Q: The target is a bacterial ABM domain-containing protein.

Target sequence: MVTHLHVGFKIKNYEQWKQGYDASAKLRKASGEISFQVFRNVDDPNTVTVLSAQKSAEKVQAFLDSPDLKARMKAAGIIEMGRMLIMEQMDSGTH

Starting antibody Fv, numbered sequentially along each chain: VH: QVQLQESGPGLVKPSETLSLTCSISGVSINDRFLSWIRQSPGKGLEWIGYIFDDESTNYNPSLKSRLTISVDTSKNQFSLKITSVTAADTAVYYCASEKVTGGELLSYWGQGTPVTVSS VL: EIVLTQSPATLSVSPGGRASLSCRASQSGVSILSWYQQKPGQAPRLVIYGTSRRATDISPRFSGSRSGTDFNLTISRMQSGDFAVYFCQQESSKSETFGQGTKLEIK

In silico complex, binder last:
Amino acid sequence: MVTHLHVGFKIKNYEQWKQGYDASAKLRKASGEISFQVFRNVDDPNTVTVLSAQKSAEKVQAFLDSPDLKARMKAAGIIEMGRMLIMEQMDSGTH
Amino acid sequence: QVQLQESGPGLVKPSETLSLTCSISGVSINDRFLSWIRQSPGKGLEWIGYIFDDESTNYNPSLKSRLTISVDTSKNQFSLKITSVTAADTAVYYCASEKVTGGELLSYWGQGTPVTVSS
Amino acid sequence: EIVLTQSPATLSVSPGGRASLSCRASQSGVSILSWYQQKPGQAPRLVIYGTSRRATDISPRFSGSRSGTDFNLTISRMQSGDFAVYFCQQESSKSETFGQGTKLEIK
């Protein structure tokens, strides 16, 4: 069953954050990531939201327990990471 | 110690199918990105594609219509097929394994196997 | 398609010297890059991944950096084992491509 994640970040600089995010792409794939979307707040461009689809919540916990997570966050210029929300998709569509 | 070894025919006729197998020893094939790369004097290094142990694939768009990469976890092997080969497919073919952990990327390559496409 | 252009094609450096190799990406969307070393008759060996992270057992004399679409590999205090061909590689969600290589040779 596909699990969806929502996480928000306050960051110092978008290019710095995006480099760190892109550098983690294979790690996220190995942890079960199927797809991702990155959003920047138009009124506060140093607030970023990521929505991702995951194969299971089980492998997400292994990523969160990674011993270098704090170092990755510092290197990416993350000031604050919001609480990760684990979500079930209830509807989607286009008009 | 992790070792990868390519195997398969060194000579393939034009229009036929190139078929190679990579055997992995020393570690399980699981949780690894399993890649094929080729190298020729005319094109240098060219990424062919990879497969992950969930059988999801990512193929070089220029080759995608002719490619199949498959994994056989019970044999600790993965394979490459390229259909309708031409002289442009002559190269040394490498298989590679990447294991991604939180702190490191562990990359291992086979020694390479030459394949010639000739009538 | 993303093209990686390496310069120079050949770089001559004296032992103990410093080498700087360049790789330019054709698109601004390339944010991470790897570097490989290849000696004659051998498979490529990963040196740098994630733009600036050294692979296992790679000397701190190797460093990687980025400025916009330009990526650099720097090798300080060149040793005999460092003379080889070096390739850059980008990884996007859709494809992976290699540069054409820079031959690093003894001056």
């Amino acid at each position: 069953m596909v699990t969806h994640l929502h996480v928000g970040f306050k960051i110092k600089n978008y290019e710095q954050w995006k480099q760190g995010y892109d550098a983690s792409a294979k790690l996220r794939k190995a942890s079960g990531e199927i797809s991702f979307q990155v959003f920047r707040n138009v009124d506060d461009p140093n607030t970023v939201t990521v929505l991702s689809a995951q194969k299971s919540a089980e492998k997400v916990q292994a990523f969160l327990d990674s011993p270098d997570l704090k170092a990755r966050m510092k290197a990416a210029g993350i000031i604050e990471m919001g609480r990760m929300l684990i979500m079930e998709q209830m509807d989607s569509g286009t008009h | 110690q992790v070792q990868l070894q390519e195997s398969g025919p060194g000579l393939v006729k034009p229009s036929e199918t190139l078929s190679l197998t990579c055997s992995i020893s020393g570690v399980s094939i699981n949780d690894r990105f399993l890649s094929w790369i080729r190298q020729s004097p005319g094109k240098g290094l060219e990424w062919i594609g990879y497969i992950f142990d969930d059988e999801s694939t990512n193929y070089n768009p220029s080759l995608k219509s002719r490619l199949t990469i498959s994994v056989d976890t019970s044999k600790n092997q993965f394979s490459l097929k390229i259909t309708s080969v031409t002289a442009a497919d002559t190269a040394v073919y490498y298989c590679a394994s990447e294991k991604v952990t939180g702190g490191e990327l562990l990359s291992y390559w086979g020694q390479g196997t030459p394949v010639t496409v000739s009538s | 398609e993303i093209v990686l252009t390496q310069s120079p094609a050949t770089l001559s450096v004296s032992p103990g010297g410093r080498a700087s190799l360049s790789c330019r990406a054709s698109q601004s969307g390339v944010s991470i890059l790897s570097w490989y070393q290849q000696k004659p008759g051998q498979a490529p060996r990963l040196v740098i991944y994630g733009t600036s992270r050294r692979a296992t057992d790679i000397s701190p004399r190797f460093s990687g950096s980025r400025s916009g679409t330009d990526f650099n590999l720097t090798i300080s205090r060149m040793q005999s084992g460092d003379f080889a061909v070096y390739f850059c590689q980008q990884e996007s969600s859709k494809s992976e491509t290699f540069g054409q290589g820079t031959k690093l040779e003894i001056k």

All structures and binding effects here are computed rather than measured, and may be mistaken.

The first mutant is heavy-chain G102N/light-chain E91K. G102 has no steady contact, while E91 packs against target K26 and forms a salt bridge with it. If we swap these in, does the binder hold onto the target any differently?

A: Yes, it is predicted to lose hold, so the starting design stays. No reliable pose emerges. E91K puts a positive charge beside the target's lysine, a likely liability, though G102N may contribute.

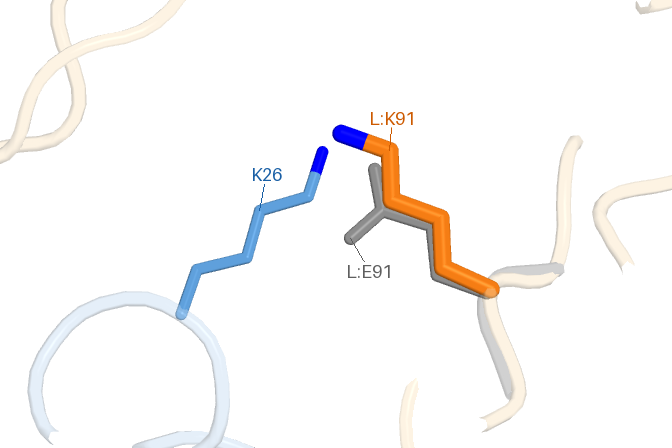
Light-chain E91K is overlaid on the earlier pose near target K26, with the old side chain gray, the new one orange and target residues blue. These views use one predicted model apiece and draw its polar contacts as dashes; the text goes by what most predictions agree on, which may be fewer bonds.

Q: In heavy-chain S56A/G102A with light-chain S31N, only S56 starts with a steady contact, a hydrogen bond to target K29. Will these edits let the binder engage more strongly?

A: No, about as strongly in the prediction, and none is kept. A56 only grazes target K29, A102 brushes target L27, S66 and D68, and N31 brushes target Q16, Q19 and G20. The hydrogen bond seems dispensable, unless those light contacts compensate.

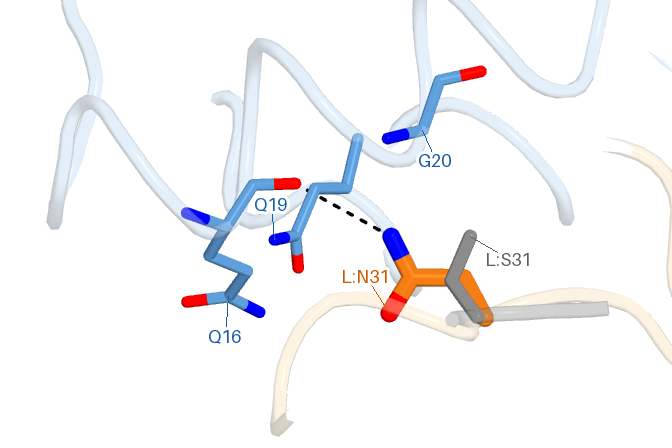
Light-chain S31N is shown near target Q16, Q19 and G20, with the old binder overlaid on the new pose.

Q: Next is heavy-chain F52T/light-chain S93Y. F52 rests against target K29, and S93 has no lasting contact. Is this an upgrade for binding?

A: Yes, a predicted upgrade, and both edits carry forward. T52 still packs on target K29, Y93 reaches target D22, A25 and F36, and the heavy-chain G102 backbone gains a hydrogen bond to target S66. The tyrosine plausibly covers surface that serine cannot reach, though neither edit is tested alone.

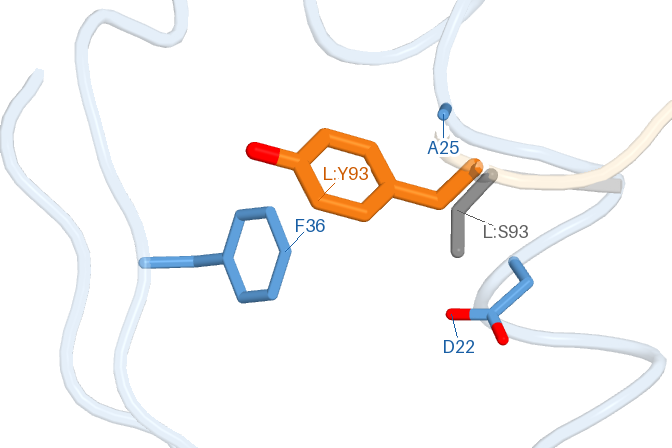
Light-chain S93Y is shown with target D22, A25 and F36, with the old binder overlaid on the new pose.

Q: G102 now has that backbone bond, and light-chain S95 has no steady contact. With heavy-chain G102A/light-chain S95G, does the hold change?

A: Yes, it is predicted to hold on far better, making this the best design so far. The contacts don't explain why. A102 trades the bond for slight contact with target L27, A62, S66 and P67, and G95 touches nothing steadily. Heavy-chain V100 stops packing on target K26, and light-chain K94 approaches the like-charged target K18. A change in loop shape is one possibility.

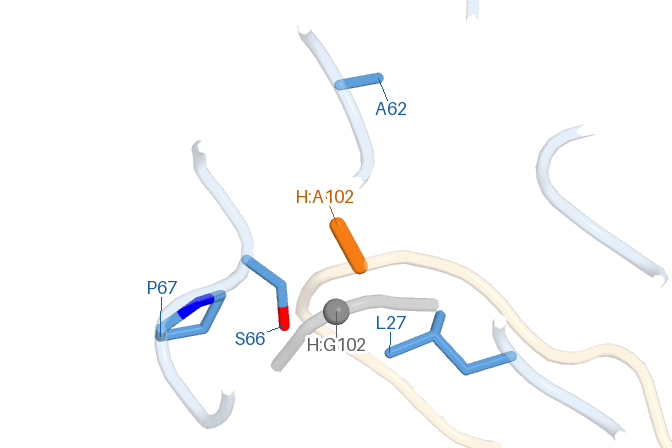
Heavy-chain G102A is shown with target L27, A62, S66 and P67.

Q: Take heavy-chain T101A/light-chain G29Y. T101 grazes target L27, and G29 skims target Q16, Q19 and G20. Will the binder engage more strongly?

A: No, much less strongly by prediction, so the pair is dropped. The binder cannot be placed with confidence, and the faint original contacts don't reveal which edit is responsible.

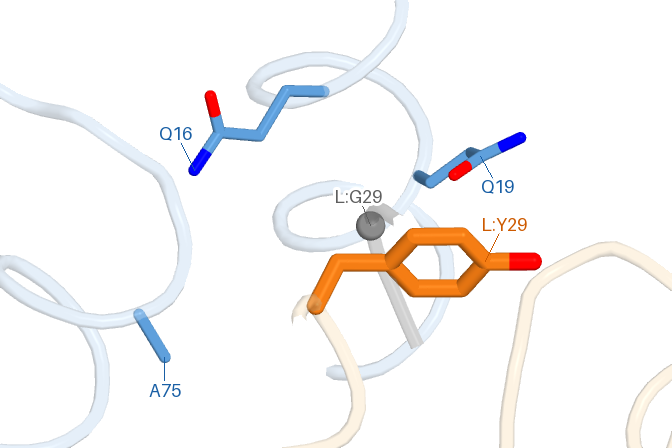
Light-chain G29Y is shown with target Q16, Q19 and A75.

Q: Heavy-chain F33 packs on target K26 and K29, and light-chain I32 on target R72. Is heavy-chain F33L/light-chain I32S an upgrade over the best design so far?

A: No, it's a large predicted downgrade and is discarded. There is no dependable pose. Both edits shrink side chains that lie against long, basic target residues, so lost packing is a reasonable guess.

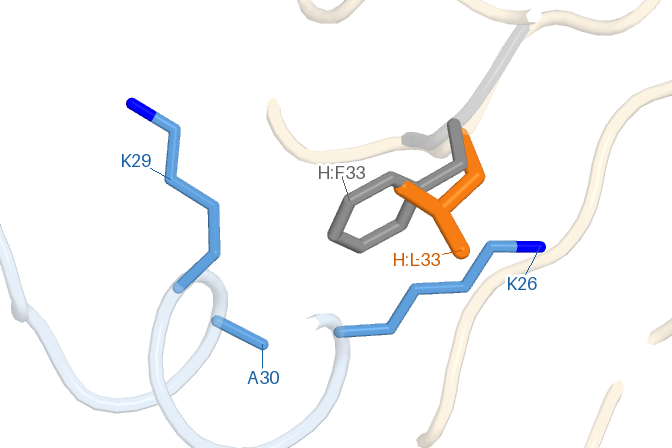
Heavy-chain F33L is overlaid on the earlier pose beside target K26, K29 and A30.

Q: What about heavy-chain A102G/light-chain Y93F? A102 has only its glancing contacts. Y93 packs on target D22, A25 and F36 and shares a backbone-to-backbone hydrogen bond with D22. Does the binder hold on any differently?

A: Yes, it is expected to lose much of its hold, so neither edit stays. The pose shifts: F93 merely brushes target I34, G102 brushes target D68, and light-chain R53 loses its salt bridge to D68. The tyrosine hydroxyl may matter, but undoing G102A could also account for this.

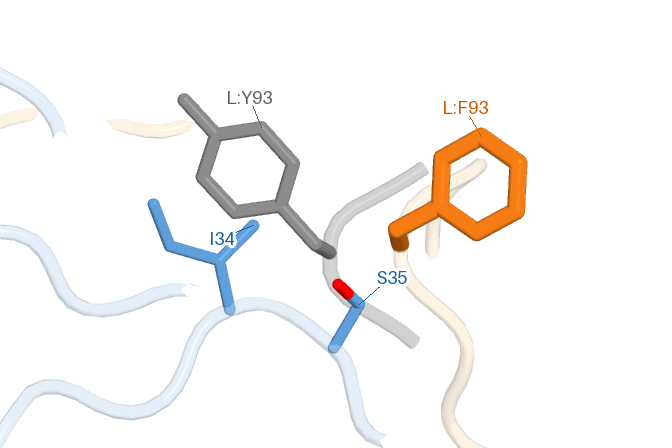
Light-chain Y93F is shown near target I34 and S35, with the old binder overlaid on the new pose.

Q: Heavy-chain D54 forms a salt bridge with target K29, and light-chain V30 hardly touches target Q19. Will heavy-chain D54Q/light-chain V30L strengthen engagement?

A: No, predicted engagement is far weaker, and the mutant is set aside. No convincing pose appears. Glutamine can hydrogen-bond but lacks the charge that complements lysine, which may explain it, though V30L could share the blame.

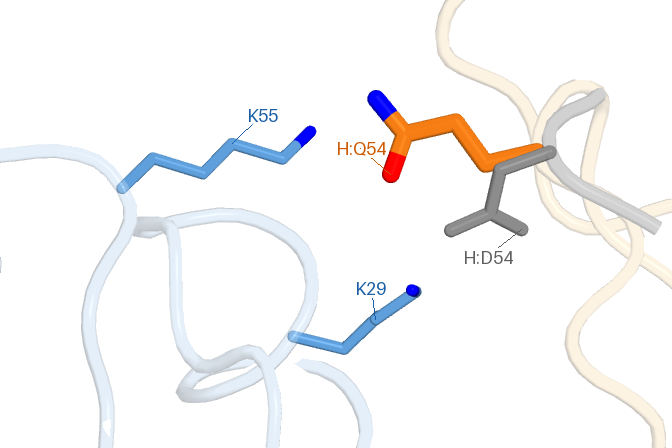
Heavy-chain D54Q is overlaid on the earlier pose near target K29 and K55.

Q: Consider light-chain I32S/S92G/Y93S. I32 lies against target R72, S92 grazes target D22 and A23, and Y93 covers target D22, A25 and F36. Is this an upgrade?

A: No, a steep computed downgrade, and it isn't kept. S32 scarcely reaches target R72, while G92 has the same faint contacts as before. S93 packs on and hydrogen-bonds to target D22 but misses A25 and F36. Light-chain K94 also moves away from target K18, yet that relief apparently cannot offset the lost packing.

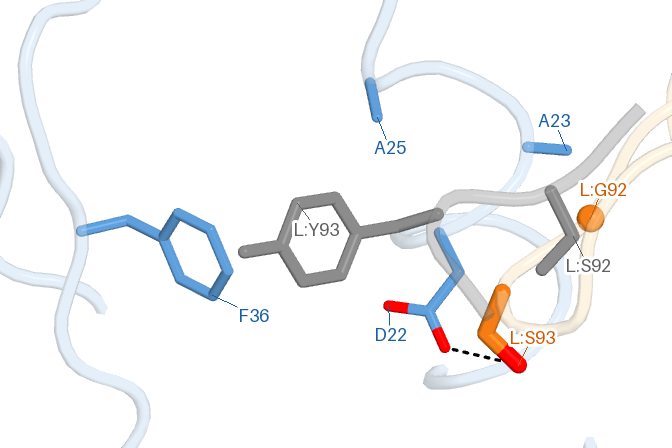
Light-chain S92G/Y93S is shown with target D22, A23, A25 and F36.

Q: Light-chain S92R/E96Y changes that same serine and a glutamate that forms a salt bridge with target K26. Does the hold differ?

A: Yes, the predicted hold drops sharply, so both are left out. The complex has no trustworthy pose. Removing an acid while adding a base probably suits the surroundings of target K26 poorly.

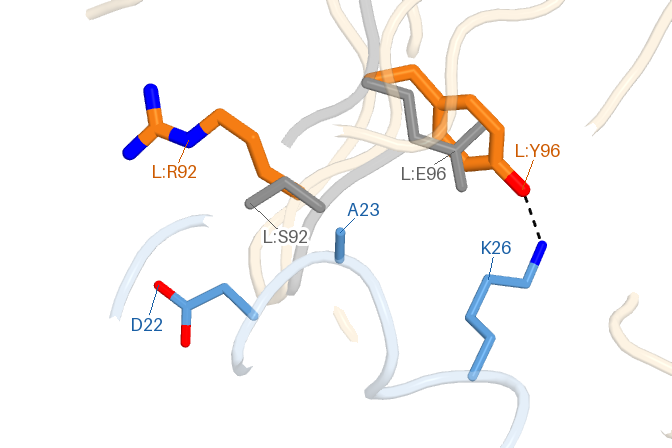
Light-chain S92R/E96Y is shown with target D22, A23 and K26.

Q: Now light-chain G29Y/S31N/I32W. G29 skims target Q16, Q19 and G20, S31 skims target A75, and I32 packs on target R72. Will the binder engage more strongly?

A: Yes, more strongly in the prediction, and this becomes the best design so far. Y29 packs on target N13, E15, Q16 and Q19. N31 rests on target A75 and hydrogen-bonds to its backbone, while W32 spans target A71, R72 and A75. Heavy-chain D54 adds a salt bridge to target K55, and light-chain Q27 loses a hydrogen bond to target Q19.

The broad rings likely cover more of the target's helical surface. G29Y also appeared in the unsuccessful pairing with heavy-chain T101A, a reminder that a combined result cannot judge each edit.

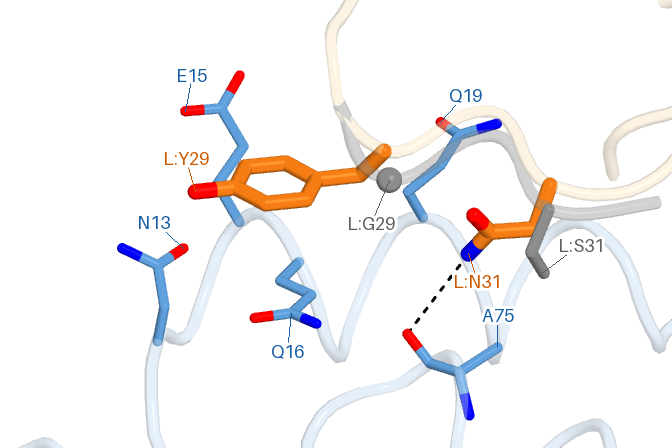
Light-chain G29Y/S31N is shown with target N13, E15, Q16, Q19 and A75.

Q: Heavy-chain Y50 packs on target K26, and light-chain Y93 still sits on target D22, A25 and F36. Is heavy-chain Y50S/light-chain Y93K an upgrade?

A: No, it's a major predicted downgrade and goes no further. The pose is uncertain. Neither a short serine nor a flexible lysine offers tyrosine's flat face, so packing could suffer at either site.

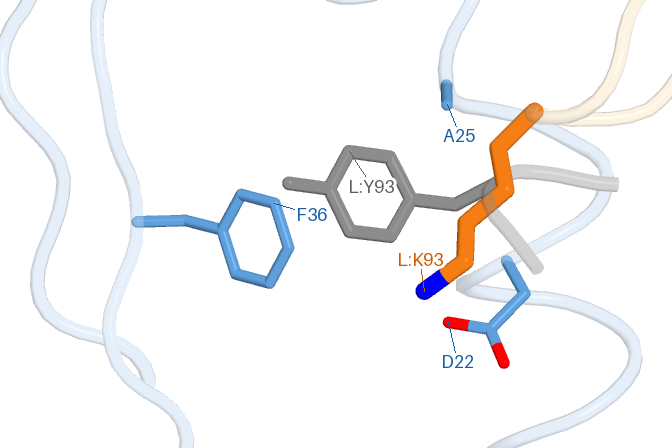
Light-chain Y93K is shown with target D22, A25 and F36.

Q: Heavy-chain D54S with light-chain R53H/Y93M changes that light-chain tyrosine again, along with D54, which pairs with target K29 and K55, and R53, which pairs with target D68. Does the binder hold on differently?

A: Yes, its modelled hold is much poorer, and nothing carries forward. No reliable placement is found. Serine and mostly neutral histidine are unlikely to sustain the salt bridges, and methionine has no ring, but these effects can't be separated.

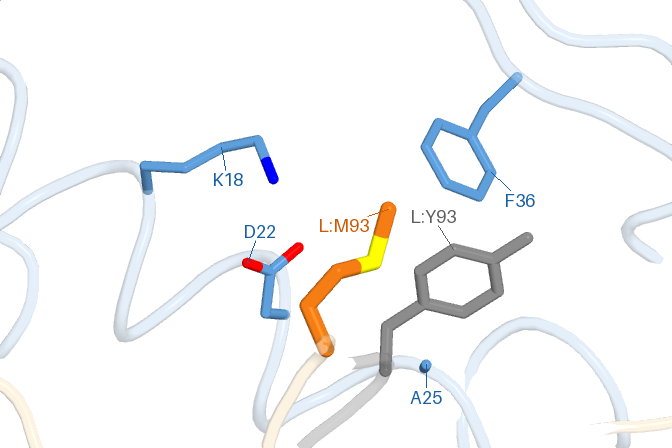
Light-chain Y93M is overlaid on the earlier pose near target K18, D22, A25 and F36.

Q: Light-chain Y29 lies across target N13, E15, Q16 and Q19, while light-chain K94 sits near the like-charged target K18. Will Y29K/K94L tighten engagement?

A: No, it is predicted to be far looser, so the best design so far stands. The binder finds no clear pose. Lysine might have paired with target E15, but perhaps cannot replace the ring's packing; K94L may cost something too.

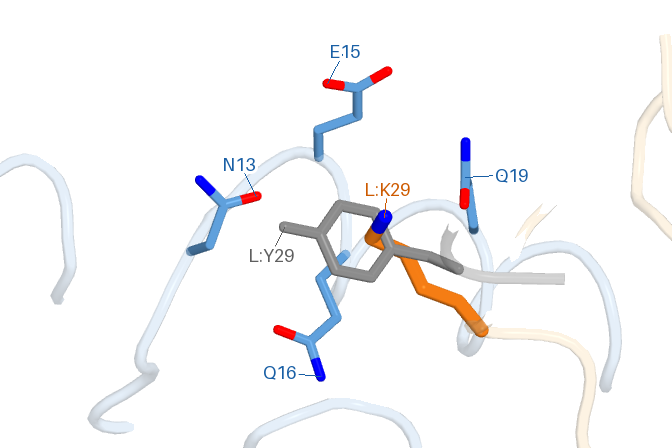
Light-chain Y29K is shown with target N13, E15, Q16 and Q19.

Q: In heavy-chain G103L/light-chain K94L, the same lysine changes alongside a glycine that grazes target D68. Is that an upgrade?

A: No, a predicted downgrade, and it is not adopted. L94 packs on target D22, but L103 makes no steady contact, and light-chain N31 loses its hydrogen bond to target A75. Removing a charge repulsion is not enough here, possibly because replacing glycine disturbs the heavy-chain loop.

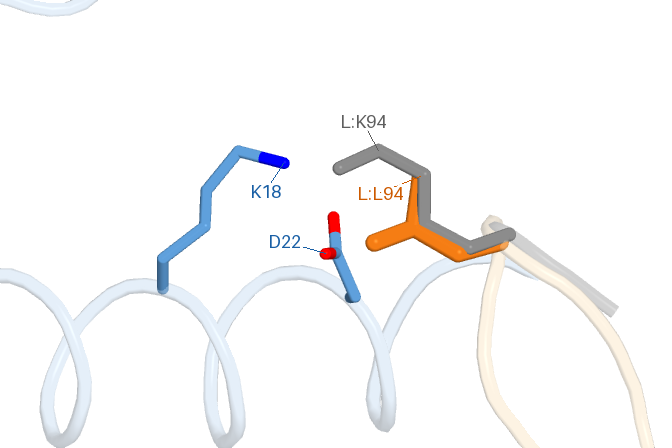
Light-chain K94L is shown with target K18 and D22.

Q: Heavy-chain Y50L/S56T alters the tyrosine on target K26 and a serine that now just brushes target K29. Is the hold any different?

A: Yes, the computed hold is much weaker, and the pair is rejected. No pose is well supported. Both mutants that remove Y50 fare badly, suggesting its ring suits the lysine's hydrocarbon stem, although each carries another edit.

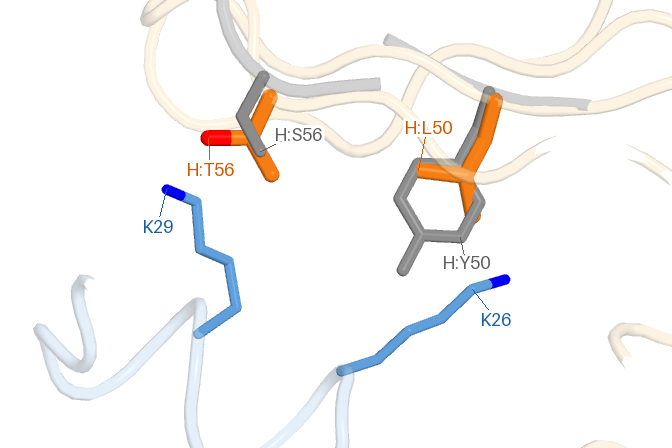
Heavy-chain Y50L/S56T is overlaid on the earlier pose beside target K26 and K29.

Q: Take heavy-chain T52F with light-chain Y29G/E91Y. T52 packs on target K29, Y29 on target N13, E15, Q16 and Q19, and E91 on target K26. Will the binder engage more strongly?

A: No, less strongly by prediction, so these are dropped. F52 keeps the contact with target K29, and Y91 packs on target A23, A25 and K26, but G29 only skims target Q16, Q19 and G20. In the heavy chain, F33 replaces V100 against target A30, and S56 hydrogen-bonds to target K29. Losing the Y29 ring or the E91 charge may outweigh these gains.

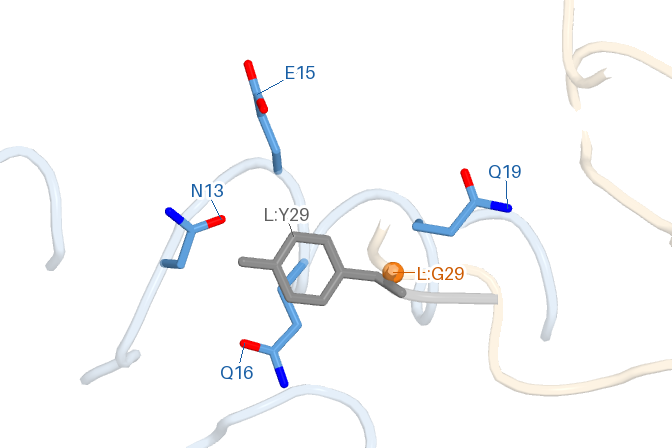
Light-chain Y29G is shown with target N13, E15, Q16 and Q19.

Q: Heavy-chain F33 rests on target K26 and K29, and light-chain Q27 faintly touches target Q19. Is heavy-chain F33L/light-chain Q27R an upgrade?

A: No, it's a large predicted downgrade and isn't retained. The pose again stays unresolved. F33L has now fared badly with different partners, which points toward a need for the ring without proving it.

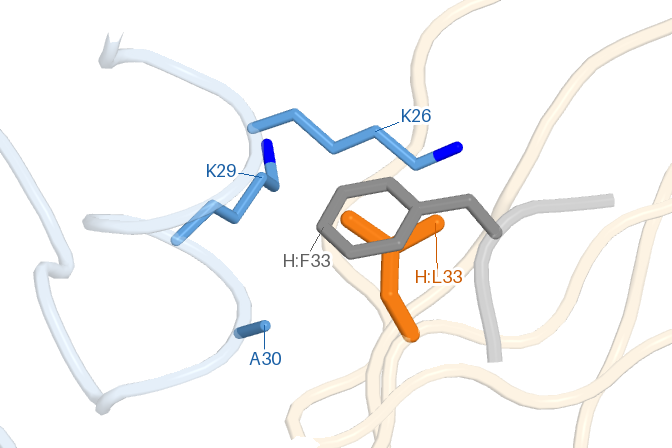
Heavy-chain F33L is shown with target K26, K29 and A30.

Q: Which design is best overall?

A: It carries heavy-chain F52T/G102A and light-chain G29Y/S31N/I32W/S93Y/S95G. Its modelled interface is confident, and it is predicted to bind far better than the start.

Final sequence: VH: QVQLQESGPGLVKPSETLSLTCSISGVSINDRFLSWIRQSPGKGLEWIGYITDDESTNYNPSLKSRLTISVDTSKNQFSLKITSVTAADTAVYYCASEKVTAGELLSYWGQGTPVTVSS VL: EIVLTQSPATLSVSPGGRASLSCRASQSYVNWLSWYQQKPGQAPRLVIYGTSRRATDISPRFSGSRSGTDFNLTISRMQSGDFAVYFCQQESYKGETFGQGTKLEIK

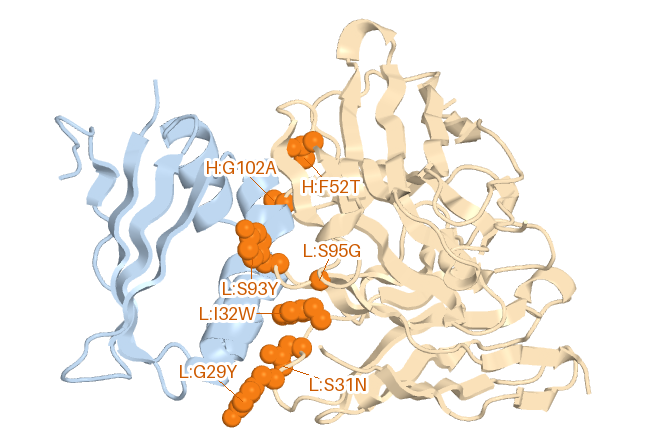
The whole final complex shows the target in pale blue, the binder in pale orange and side chains that differ from the start as orange spheres.

Q: What does this target want from a binder?

A: The predictions favor rings and acids around target K26 and K29. Heavy-chain F33 and Y50 supply flat packing surfaces, while heavy-chain E98 and light-chain E96 pair with K26, and light-chain E91 packs against it. Heavy-chain D54 pairs with target K29 and K55, and a threonine suffices at heavy-chain 52. Nearby, heavy-chain V100 covers target L27 and A30, and light-chain R53 complements target D68.

They also favor broad aromatics in the light chain: Y93 against target D22, A25 and F36, Y29 along target N13, E15, Q16 and Q19, and W32 over target A71, R72 and A75, with N31 bonding to the A75 backbone. Heavy-chain A102 and light-chain G95 are favored together, for reasons the contacts leave open.

The predictions argue against shrinking those rings, replacing Y93 even with phenylalanine, removing salt bridges or putting positive charge near target K26. Every mutant combines edits, so each preference for a single position remains an inference.